Mutating an antibody Fv against pig alpha-2-HS-glycoprotein

The target is a fetuin-A-type cystatin domain of pig alpha-2-HS-glycoprotein: KVCPNCPLLAPLNDSRVVHAAESALAAFNAQSNGSYLQLVEISRAQLVPLSASVSVEFAVAVTDCVAKEAYSPTKCNLLVEKQYGFCKGTVTAKVNEEDVAVTCTVFQTQPV

The starting design is an antibody Fv: VH: QVQLVQSGAEVKKPGASVKVSCKAFGYDFTNYNIHWVRQAPGQGLEWVGWIIPNNGNTRYAQKFQGRVTMTRDTSISTAYMELSRLRSDDTAVYYCARTRGRNSVFTIKYWGQGTMVTVSS VL: DIQMTQSPSSVSASVGDRVTIACQASQSVKFFLNWYQQRPGKAPQLLIYKAETLASGVPSRFSGSGSGTDFTLTINSLQPEDFATYYCQQGIVIPFTFGGGTKLEIK

The site includes a target helix running from His19 to Gln31, the loop after it, a stretch from Lys68 to Thr74, and an acidic segment around Glu97, Glu98 and Asp99. Antibody residues are marked VH or VL, unmarked residues belong to the target, and numbering is sequential along each chain. All structures and binding effects described here are predicted by computation, and none has been measured. Each mutant is made from the best design so far, the incumbent, and compared with it.

What happens when VH I52N in CDR-H2 is combined with VH S104T in CDR-H3? Predicted affinity rises slightly, and this mutant becomes the incumbent. VH Ser104 only grazes Glu98 and Val100, whereas threonine hydrogen-bonds to the Glu98 backbone. VH Asn52 gives up most of isoleucine's contact with Gln31, and VH Trp50 now rests against that residue. The new hydrogen bond could help, but the mutations arrive together, so this comparison credits neither alone.

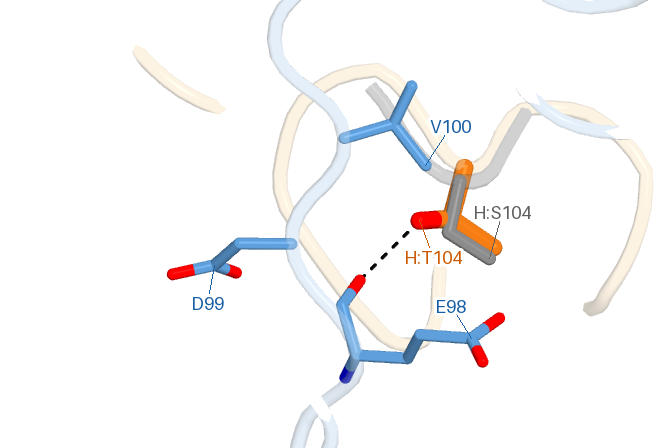
VH S104T, with the old side chain in gray, the new one in orange, and target Glu98, Asp99 and Val100 in blue. The close-ups each come from a single predicted structure, whose polar contacts are dashed; the text counts only contacts that most of the models share.

How does VL I92L, in CDR-L3, fare? It ranks slightly better and is carried forward. Neither isoleucine nor leucine makes a lasting contact with the target here, so the contacts do not explain the gain.

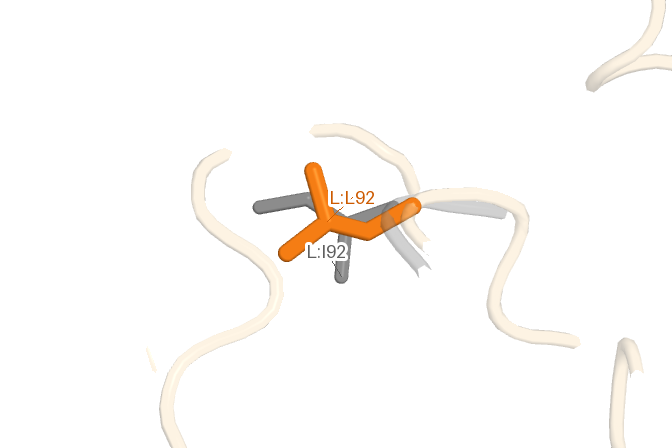
VL I92L, with no target residue near enough to be drawn.

What does VH G101A do in CDR-H3? It is predicted to weaken binding, and the incumbent stays. VH Gly101 lightly brushes Glu97, Glu98 and Asp99, while alanine presses against Glu98. Its neighbors rearrange: VH Arg102 trades a backbone hydrogen bond with Val100 for one with Glu98, and VH Tyr32 and VH Arg100 lose their packing against Glu97. Although other hydrogen bonds form, even a methyl group may be enough to disturb how this loop lies along the acidic segment.

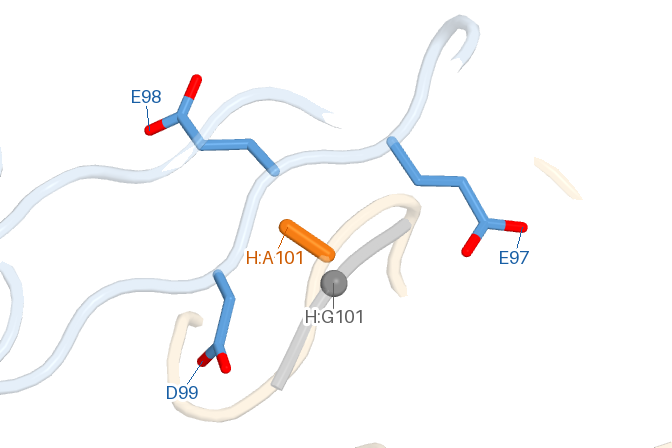
VH G101A beside target Glu97, Glu98 and Asp99.

What is the effect of VL F31N in CDR-L1? Predicted affinity falls sharply, and the mutation is dropped. The ring of VL Phe31 lies against His19 and Glu22 on the helix. Asparagine replaces that broad contact with a hydrogen bond to His19, and the adjacent VL Lys30 loses its packing against Glu22. A small amide probably cannot make up for the surface that the ring covers.

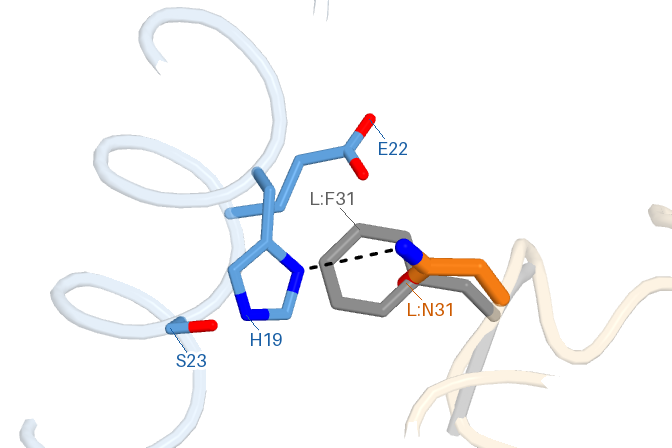
VL F31N with target His19, Glu22 and Ser23.

How does threonine do at that position, in VL F31T? This mutant ranks worse, so phenylalanine remains. Threonine only skims His19 and gives up the contact with Glu22, while VL Phe32 comes away from Ala26. The short, branched side chain seems unable to reach across the helix as the ring does.

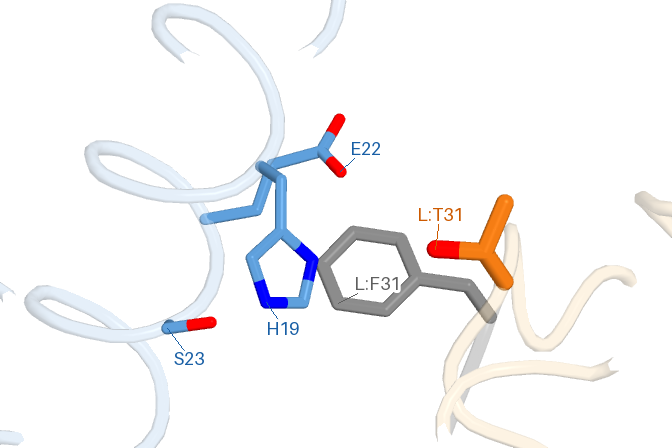
VL F31T next to target His19, Glu22 and Ser23.

What follows from a different ring, in VL F31H? The change is predicted to be damaging and is not kept. Histidine still leans on His19 and adds a hydrogen bond to Ser23, but both it and VL Lys30 lack the former packing against Glu22. All three replacements also lose the hydrogen bonds from VL Gln27 to Thr74 and from VH Thr104 to the Glu98 backbone. This suggests that the larger, nonpolar ring helps seat the whole Fv.

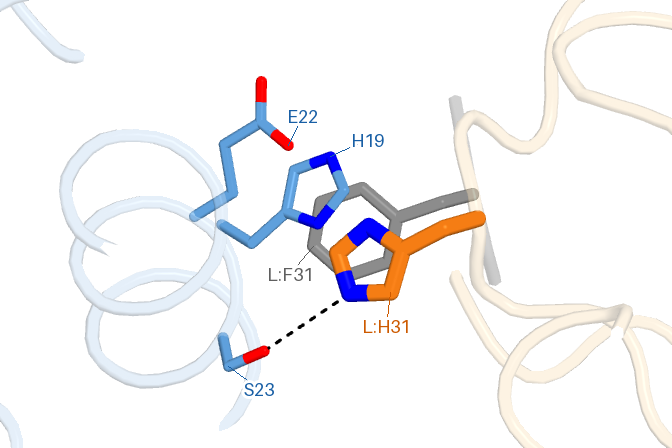
VL F31H alongside target His19, Glu22 and Ser23.

Where does the neighboring mutation VL K30S rank? It comes out about level, and the incumbent is retained. VL Lys30 lies along Glu22 and forms a salt bridge with it, whereas serine offers the same residue a hydrogen bond. Contacts between CDR-H3 and the acidic segment are both gained and lost. A neutral polar partner for Glu22 therefore appears sufficient.

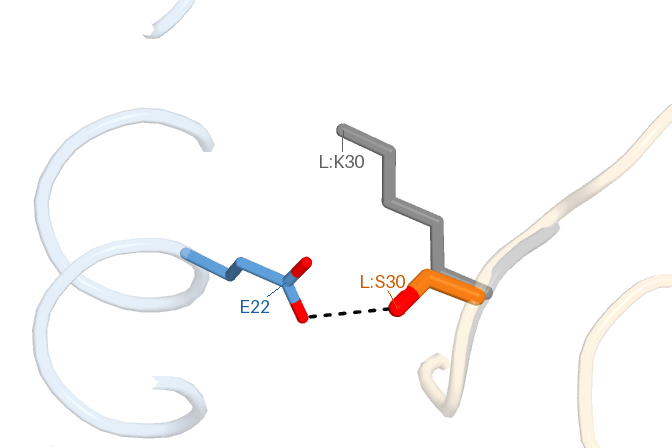
VL K30S with target Glu22.

What comes of VH T99S, which removes a methyl group in CDR-H3? Predicted affinity rises, making this mutant the new incumbent. Neither residue is in steady contact with the target, so the interface offers no direct explanation. An unbranched side chain might let the loop settle more easily, but that is conjecture.

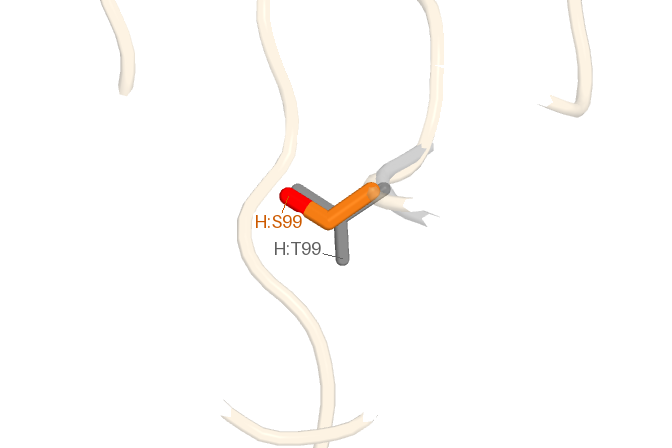
VH T99S, with no target residue close enough to appear.

How does the design respond to VH G101H? It ranks far worse, and glycine stays. Histidine rests against Glu98 and hydrogen-bonds to it, where glycine makes only glancing contact, and VH Arg102 gains a salt bridge to Glu97. However, VH Tyr32 loses its packing against Glu97, and VH Trp50 and VH Arg59 lose contacts with Gln31. Taken with the alanine result, this suggests that the position needs glycine's small size or backbone freedom more than additional contacts.

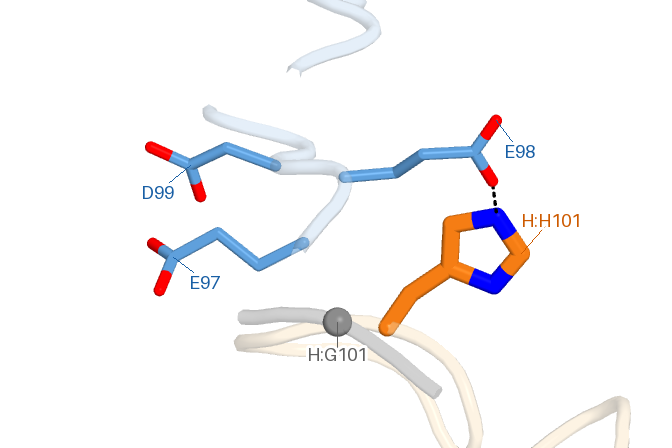
VH G101H beside target Glu97, Glu98 and Asp99.

What does VH F106L, further along CDR-H3, do to predicted affinity? It falls, and the mutation is set aside. In the incumbent, VH Phe106 sits against Ser23, while leucine meets Ala26 instead. Salt bridges from VH Arg98 to Glu97 and from VH Arg100 to Glu98 disappear, and VH Arg102 pairs with Glu97 but also approaches the like-charged Lys94. The flat ring may fit the helix's small side chains in a way that positions the rest of the loop.

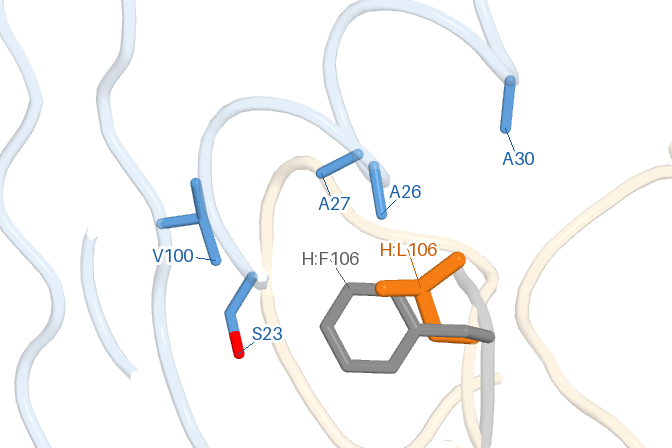
VH F106L with target Ser23, Ala26, Ala27, Ala30 and Val100.

What is the result of VH K109L, near the end of CDR-H3? It is predicted to strengthen binding and joins the incumbent. The hydrogen bond from VH Lys109 to the Asn96 backbone gives way to leucine nestling against Asn96, and VL Ser56 also closes onto that residue. Snug packing seems to suit this target loop better than a hydrogen bond from a long, flexible, charged side chain.

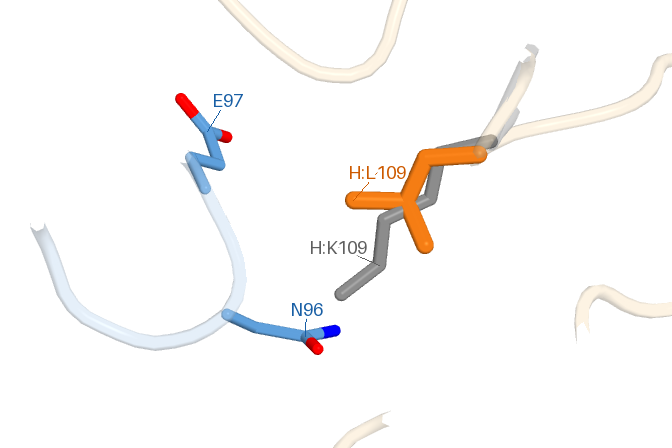
VH K109L near target Asn96 and Glu97.

How does VL I94A in CDR-L3 compare? It is predicted to be tolerated, with no clear gain, so isoleucine is kept. VL Ile94 only brushes Ala30 and Tyr71, and alanine makes similarly faint contact with Ala70 and Tyr71. Some hydrogen bonds from VH Arg59 change partners, but the trimmed side chain itself appears to contribute little.

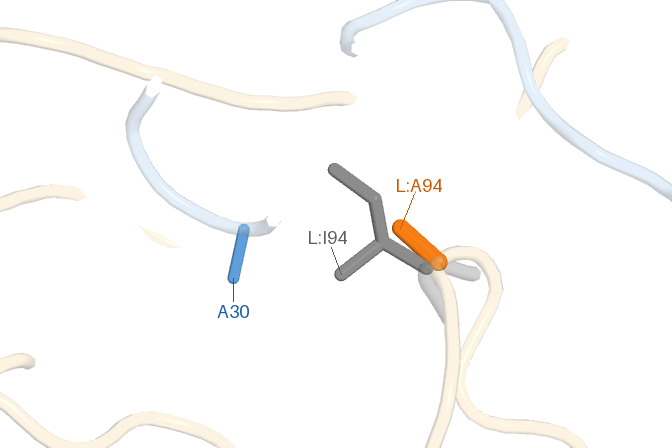
VL I94A with target Ala30.

What happens when VH T104S restores the starting residue? Predicted affinity is essentially unchanged, and the incumbent keeps threonine. In this background serine makes the same hydrogen bond to the Glu98 backbone, so threonine's methyl group looks dispensable. This hints that VH I52N contributes to the first mutant's slight gain, although the intervening mutations leave that uncertain.

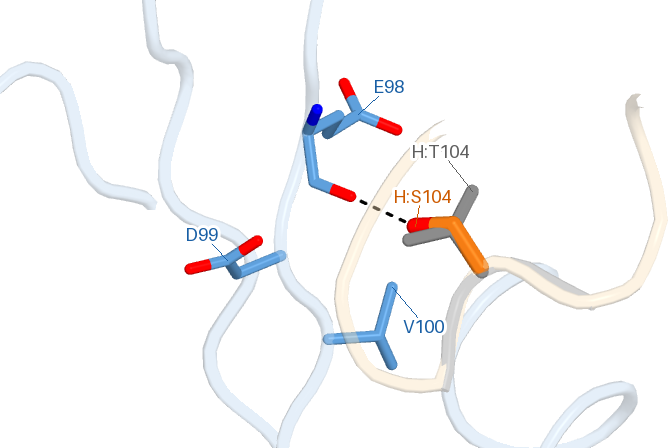
VH T104S next to target Glu98, Asp99 and Val100.

What does VH R59Q do in CDR-H2? The mutant ranks worse, leaving the incumbent in place. VH Arg59 hydrogen-bonds to Asn33 and to the backbone of Gln31 and Ser32, while lying against Lys68. Glutamine keeps the Lys68 contact but bonds to the Ala30 backbone instead. Arginine's reach and multiple hydrogen-bond donors probably suit the exposed carbonyl groups at the end of the helix better.

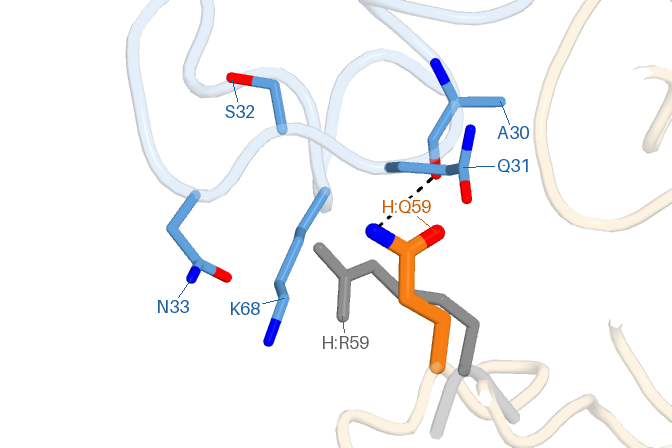
VH R59Q among target Ala30, Gln31, Ser32, Asn33 and Lys68.

The best design overall carries VH I52N, T99S, S104T and K109L together with VL I92L. It ranks far better than the start, and its interface is predicted with confidence. Its sequence is: VH: QVQLVQSGAEVKKPGASVKVSCKAFGYDFTNYNIHWVRQAPGQGLEWVGWINPNNGNTRYAQKFQGRVTMTRDTSISTAYMELSRLRSDDTAVYYCARSRGRNTVFTILYWGQGTMVTVSS VL: DIQMTQSPSSVSASVGDRVTIACQASQSVKFFLNWYQQRPGKAPQLLIYKAETLASGVPSRFSGSGSGTDFTLTINSLQPEDFATYYCQQGLVIPFTFGGGTKLEIK

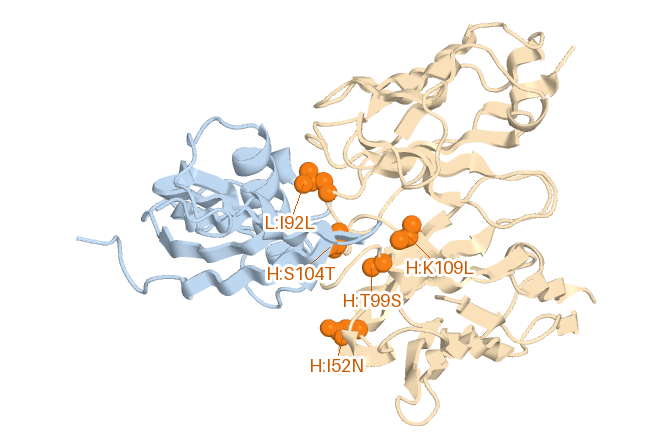
The final complex, with the target in pale blue, the Fv in pale orange, and side chains that differ from the start as orange spheres.

Against the target helix, the predictions favor aromatic rings: VL Phe31 over His19 and Glu22, and VH Phe106 over Ser23 and Ala26. VL Phe32 and VH Trp50 also cover the helix in the model, though neither is tested by mutation. Arginine is preferred to glutamine at VH position 59, where the helix ends, while lysine or serine at VL position 30 can partner Glu22.

Along the acidic segment, the favored design keeps VH Gly101, offers the Glu98 backbone a threonine or serine at VH position 104, and sets VH Leu109 against Asn96. Its modelled contacts also include salt bridges from VH Arg98, VH Arg100 and VL Lys50, and backbone pairing between VH Arg102 and Val100. Away from direct contact, the predictions prefer VH Ser99 and, slightly, VL Leu92. They argue against adding a side chain at VH position 101 or replacing VL Phe31 or VH Phe106 with smaller or more polar residues, even when the replacement makes a new contact of its own.